The starting design was a nanobody directed at a HicB family protein from Kyrpidia spormannii.

Target: MRFLLSGYRFKVEYQQEDDGTFTGTLDAFDIAANAPTVEELKRELAKEAVEYANEYMEEFQLYFNVPNRKHHAPYVLNVLIQDDLAGVVGLLDA

Starting nanobody: QVQLQESGGGLVQAGGSLRLSCAASGRIFPEIIYGWYRQAPGKERELVATIFDDEWILYADSVRGRFTIARDNAKNTVYLQMNSLNPEDTAVYYCNAIVFDSGELEPQHYWGQGTQVTVSS

Predicted structure:
């Protein structure tokens, strides 16, 4: 199976809460966070994406063989090839 | 530790082909991701292609349809077949391995020394 890097980016859906903070989610990974700014929100979501990607690979046979998680694999790979957290933030489109 | 050694670089005319090889040695883990990166003078290093488990393959958009990554698990070797080369492909090409060792907080990245590819017009 062949995949293009441009196809495995994340959309961030977010809204501002009554207290001025932002709550947002990644579309591909059922991950959510809250932060004082959109920039901090993206950073928190990126941290969660890295943690999930590491867990996915550490337990690859478990995650990959669940029907609802199999399609995460190219996103997981795209996260893991980034040099640092800033690279993962770069995959997030708000 | 994983050691990576690239070979197969050189000088080729535009439209030509080259095949790069990267031999991996040392402690080889089952969950290893191989990749090819390149760096042209004055530019940032960029991903060219990556492969996991023979079937999960990503390509940079700029090499789509021209380059093919493959691995030979029996030889612990990864290849990059480069076809329809153009001068923009001129760069040092680096082999990369990402290794997941249980108990480590972050995956470990290993790099080769690089092999020069020069495409003349």
């Amino acid at each position: 199976m062949r995949f293009l890097l441009s196809g495995y980016r994340f959309k961030v859906e977010y809204q501002q809460e009554d207290d001025g903070t932002f709550t947002g989610t990644l579309d591909a990974f059922d991950i959510a966070a809250n932060a004082p700014t959109v920039e901090e929100l993206k950073r928190e979501l990126a941290k969660e994406a890295v943690e999930y990607a590491n867990e996915y690979m550490e337990e690859f046979q478990l995650y990959f063989n669940v029907p609802n998680r199999k399609h995460h694999a190219p996103y997981v790979l795209n996260v893991l090839i980034q040099d640092d957290l800033a690279g993962v933030v770069g995959l997030l489109d708000a | 530790q994983v050691q990576l050694q690239e070979s197969g670089g050189g000088l080729v005319q535009a439209g030509g082909s080259l095949r790069l090889s990267c031999a991996a040695s040392g402690r080889i883990f089952p969950e290893i991701i191989y990749g090819w990166y390149r760096q042209a003078p004055g530019k940032e290093r960029e991903l060219v292609a990556t492969i996991f488990d023979d079937e999960w393959i990503l390509y940079a958009d700029s090499v789509r349809g021209r380059f093919t990554i493959a691995r030979d698990n029996a030889k612990n070797t990864v290849y990059l077949q480069m076809n329809s080369l153009n001068p923009e492909d001129t760069a040092v090409y680096y082999c990369n391995a990402i290794v997941f060792d249980s108990g480590e907080l972050e995956p470990q990245h290993y790099w080769g020394q690089g092999t020069q590819v020069t495409v003349s017009s």

Residues are numbered sequentially along each chain, without an antibody numbering scheme. All structures and binding effects were computed, and none was tested experimentally.

The nanobody's CDR2 ran along the target's N-terminus, where binder E55, I57 and Y59 formed backbone hydrogen bonds with target M1, F3 and L5. Binder F52, W56, L58 and F100 covered a hydrophobic, largely helical surface that included target M57, F60, F64, L77 and L80. In the framework, Y37 hydrogen-bonded to the backbone of target I81, and R45 formed a salt bridge with target D83. Each mutant was built on the current lead and compared with it.

## Mutant 1: F100D

F100D, in CDR3, was predicted to weaken binding. The phenylalanine had rested on target M57 and L80, and the mutant could not be placed reliably. A carboxylate probably suited these nonpolar neighbours poorly.

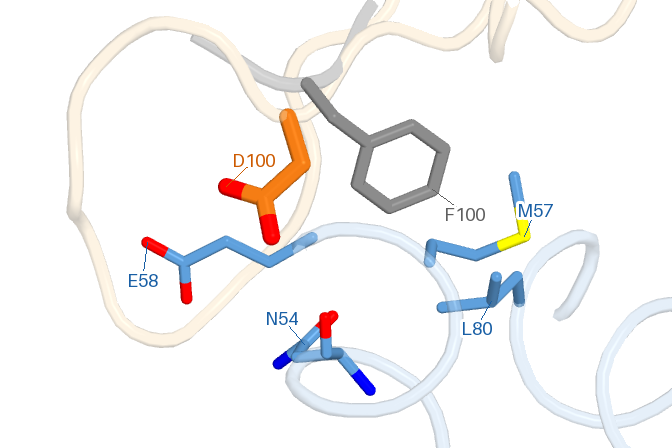
F100D beside target N54, M57, E58 and L80, with the old side chain gray, the new one orange and target residues blue. Here and below, any dashes link polar atoms that lie close in one sampled model; the discussion ignores those that don't recur across predictions.

## Mutant 2: Y59R

The calculation disfavored Y59R, in CDR2. Besides its backbone bonds, the tyrosine had packed against target R2. The new pose was uncertain, but arginine may have brought like charges together.

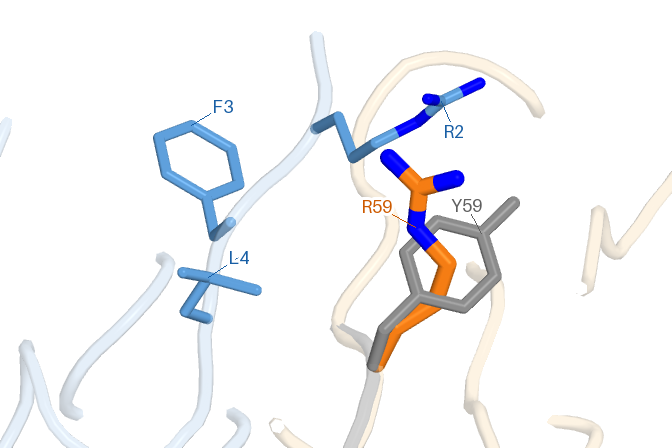
Y59R, overlaid on the earlier pose, with target R2, F3 and L4.

## Mutant 3: L58F

L58F, in CDR2, underperformed in silico. The leucine had nestled among target F3, L5, L77 and N78, between the N-terminal segment and a helix. No dependable pose emerged, and the ring may have been too bulky for this space.

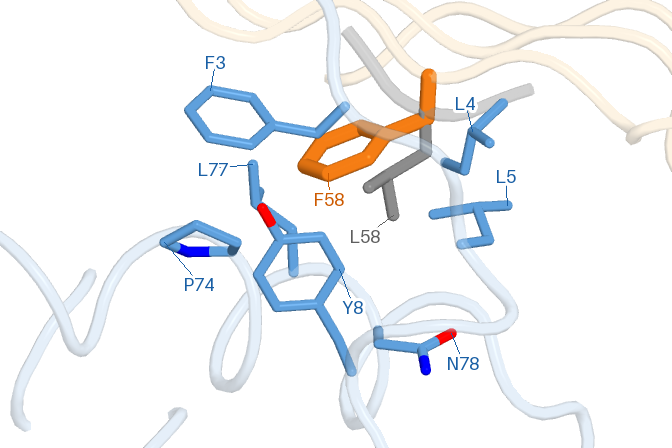
L58F among target F3, L5, L77 and N78.

## Mutant 4: W56L

With W56L, in CDR2, the modelled interface deteriorated. The tryptophan had spanned target M1, F3, F64, A73 and P74. Leucine perhaps fitted this patch less well in the starting pose, although its own contacts were unresolved.

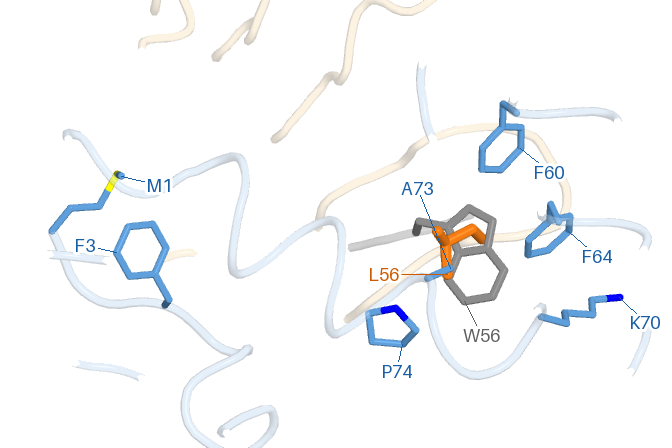
W56L near target M1, F3, F64, A73 and P74.

## Mutant 5: T50Y/W56F

The predicted effect of T50Y/W56F, both in CDR2, was negative. T50 had lain against target L77 and I81, where tyrosine might crowd the helix, while W56F shrank the ring beside target F64. The placement was unreliable, and neither edit could be blamed alone.

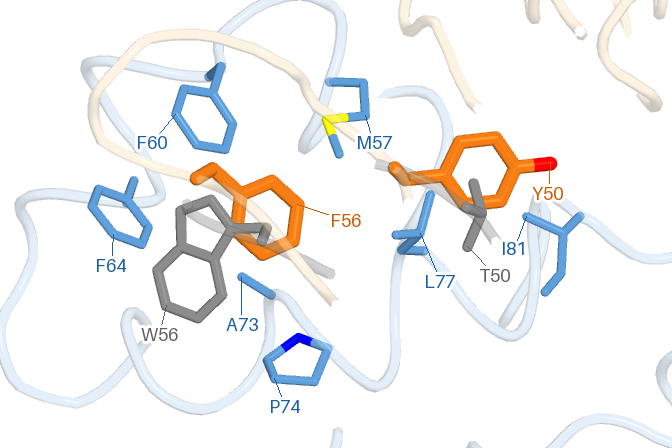
T50Y/W56F with target F64, A73, P74, L77 and I81.

## Mutant 6: F52P

F52P, in CDR2, was disfavored by the calculation, which left the binding mode undefined. Proline removed the ring that had covered target M57 and F60, and may also have distorted the loop.

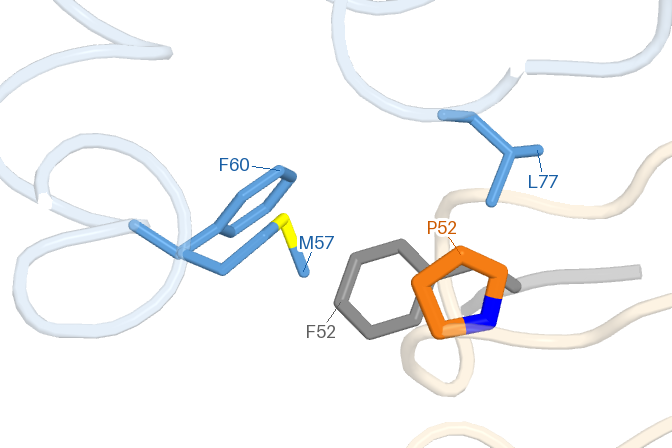
F52P next to target M57, F60 and L77.

## Mutant 7: L58I/E106N

L58I/E106N was predicted to weaken binding. E106, in CDR3, had only grazed target N54, whereas L58 was well surrounded. Altered branching at 58 was therefore the likelier cause, but the edits were not separated and the pose was doubtful.

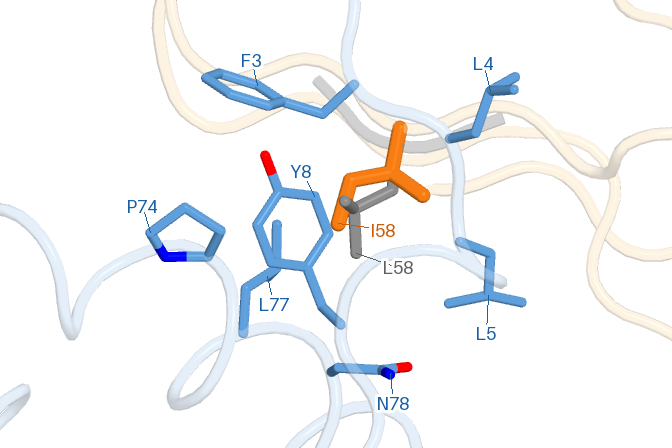
L58I among target F3, L5, L77 and N78.

## Mutant 8: L58V

L58V also underperformed in silico and yielded no trustworthy complex. Valine may have been too short to reach both target F3 and L77. Together, the substitutions at 58 suggested a need for leucine's shape as well as its hydrophobicity.

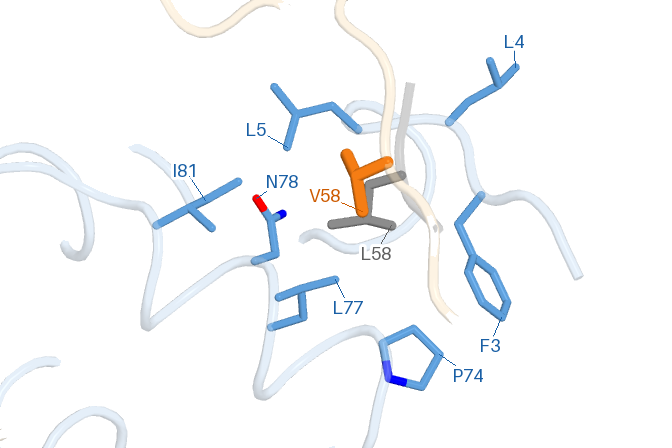
L58V with target F3, L5, L77 and N78.

## Mutant 9: E55I

The modelled interface deteriorated with E55I, in CDR2, and the pose became uncertain. Binder E55 had bonded to target M1 through its backbone, which isoleucine could also do, so the contacts did not explain the result.

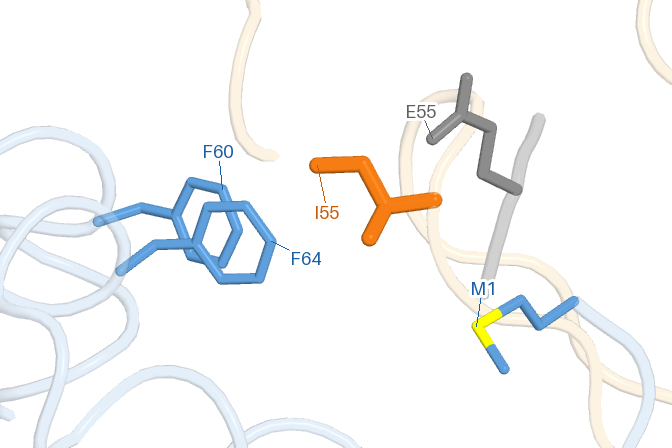
E55I near target M1, F60 and F64.

## Mutant 10: T50F/L105S

T50F/L105S had a negative predicted effect. L105, in CDR3, had merely brushed target N54. The mutant was not reliably positioned, and a ring at 50 may again have crowded target L77 and I81, though that edit was not isolated.

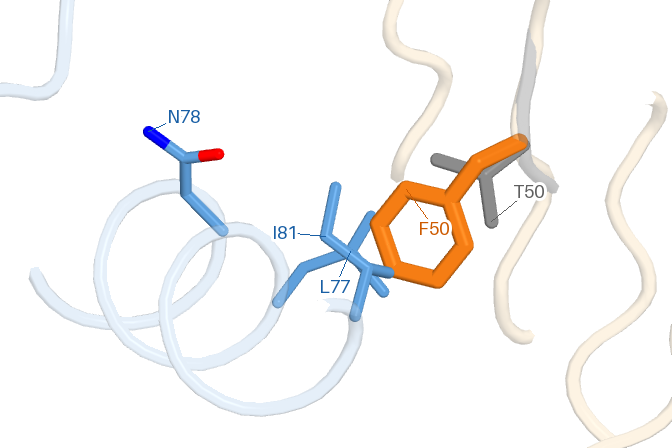
T50F, overlaid on the earlier pose, with target L77, N78 and I81.

## Mutant 11: F52N/Y59N

F52N/Y59N was strongly disfavored by the calculation. Small polar amides replaced two rings, one on target M57 and F60 and the other on target R2. No clear pose remained, and lost packing at either site could have contributed.

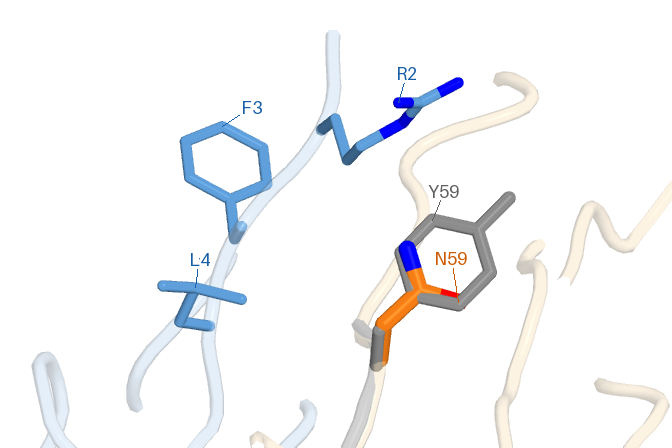
Y59N, overlaid on the earlier pose, with target R2, F3 and L4.

## Mutant 12: I98P

I98P, in CDR3, was predicted to strengthen binding greatly and became the current lead. Isoleucine had contacted target I81, whereas proline met target L80 in a shifted pose. Binder E31 gained packing on target F60, and binder F52 and W56 on target L77. Binder T50 and L58 lost target L77, and L58 also lost target N78. Proline restricts the backbone and may have held CDR3 in a better-fitting shape.

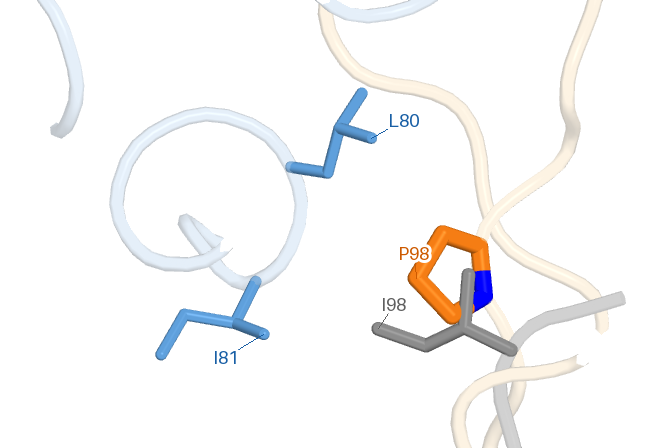
I98P beside target L80 and I81.

## Mutant 13: F52L/P107T

Against the I98P lead, F52L/P107T underperformed badly in silico. F52 had covered target M57, F60 and L77, and P107, in CDR3, had packed against target V50, Q82, D84, L85 and V88. Either edit could have disturbed a broad contact, but the resulting arrangement was unresolved.

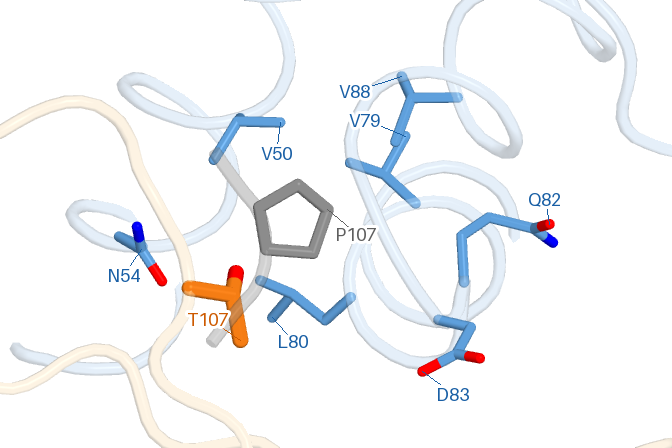
P107T, overlaid on the earlier pose, with target V50, Q82 and V88.

## Mutant 14: F100L/E104R

With F100L/E104R, both in CDR3, the modelled interface deteriorated sharply. F100 had packed on target M57 and L80, but leucine only skimmed target N54 and L80. Binder E104 had been marginally near target V50, E51 and N54, and arginine made a backbone hydrogen bond to N54.

Binder I33, T50 and L58 gained packing on target L80, L77 and N78, respectively. However, binder E31 left target F60, P98 left target L80, and D101 lost its backbone hydrogen bond to target N54. CDR3 may have been seated less well, through either edit.

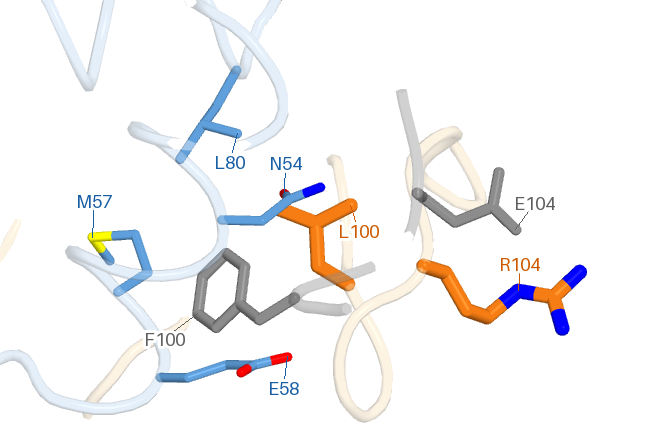
F100L/E104R with target N54, M57, E58 and L80.

## Mutant 15: S102G

The predicted effect of S102G, in CDR3, was strongly negative. The serine had packed on target E55 and made side-chain and backbone hydrogen bonds to target E58. Glycine removed the hydroxyl and probably loosened the loop, and no credible pose was obtained.

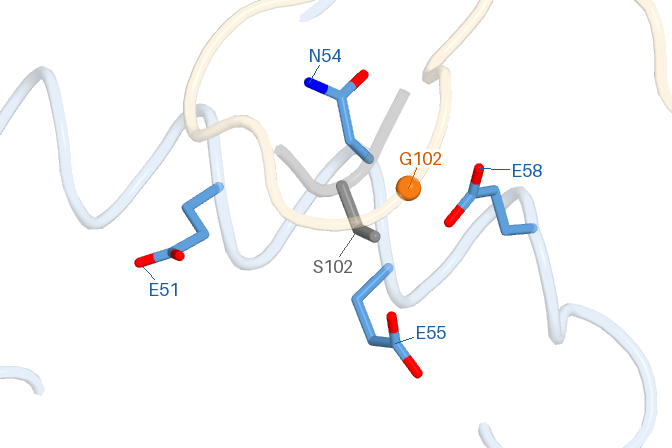
S102G, overlaid on the earlier pose, with target E55 and E58.

## Mutant 16: P107A

P107A was predicted to weaken binding markedly, and its placement was uncertain. Alanine offered less surface to target V50, L85 and V88 and less backbone constraint. This single edit suggested that P107T could have contributed to the earlier paired result.

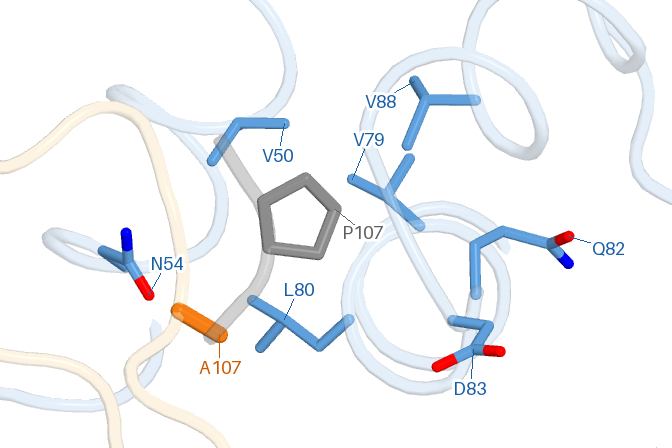
P107A, overlaid on the earlier pose, with target V50, Q82 and V88.

## Mutant 17: W56V/F100L

W56V/F100L outperformed the current lead in silico and replaced it. At 56, valine kept target A73 and L77, gave up F3, F64 and P74, and added F60. At 100, packing moved from target M57 and L80 to N54. Binder I33, T50 and D53 gained contact with target L80, L77 and F60, respectively. The E31 contact with target F60, the Y37 hydrogen bond and the R45 salt bridge were lost.

The two smaller side chains may have let the nanobody settle differently against the helices. Neither edit could be credited alone, and the earlier results with W56L and F100L/E104R suggested that context mattered.

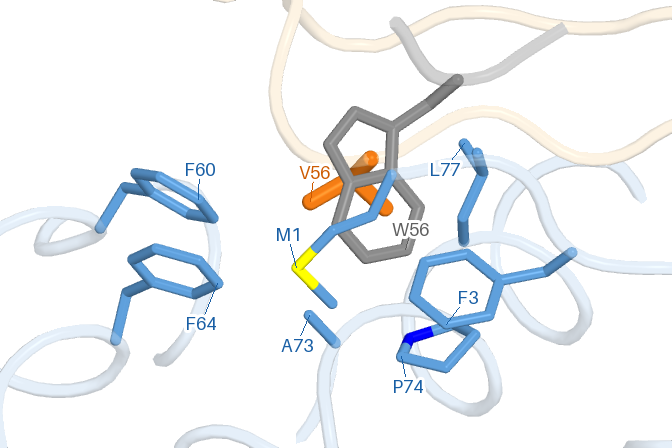
W56V with target F3, F60, F64, A73, P74 and L77.

## The resulting design

The best design carried W56V/I98P/F100L. Its interface was modelled with confidence, and its predicted binding was far stronger than that of the start.

Final nanobody: QVQLQESGGGLVQAGGSLRLSCAASGRIFPEIIYGWYRQAPGKERELVATIFDDEVILYADSVRGRFTIARDNAKNTVYLQMNSLNPEDTAVYYCNAPVLDSGELEPQHYWGQGTQVTVSS

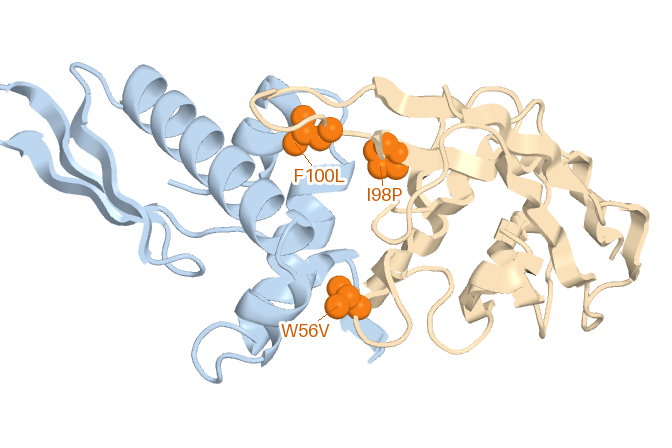
The whole final complex, with the target pale blue, the binder pale orange and side chains differing from the start as orange spheres.

## What the predictions favored

The predictions favored a binder that paired its CDR2 backbone, at 55, 57 and 59, with the target's N-terminus while covering the adjacent hydrophobic helices. They preferred leucine at binder 58 between target F3 and L77, phenylalanine at 52 over target M57 and F60, and tyrosine at 59 against target R2. Glutamate was preferred to isoleucine at binder 55, for unclear reasons.

In CDR3, proline at 98, near target L80 and I81, gave the largest predicted gain. On that background, proline at 107 and serine at 102 were worth keeping. Binder positions 56 and 100 stayed hydrophobic, with the smaller valine and leucine favored as a pair alongside P98.

The calculations argued against aspartate at binder 100, arginine at 59, proline at 52, glycine at 102, alanine at 107, and resizing L58. Aromatic rings at binder 50 also appeared unsuitable, although they were tried only alongside other edits.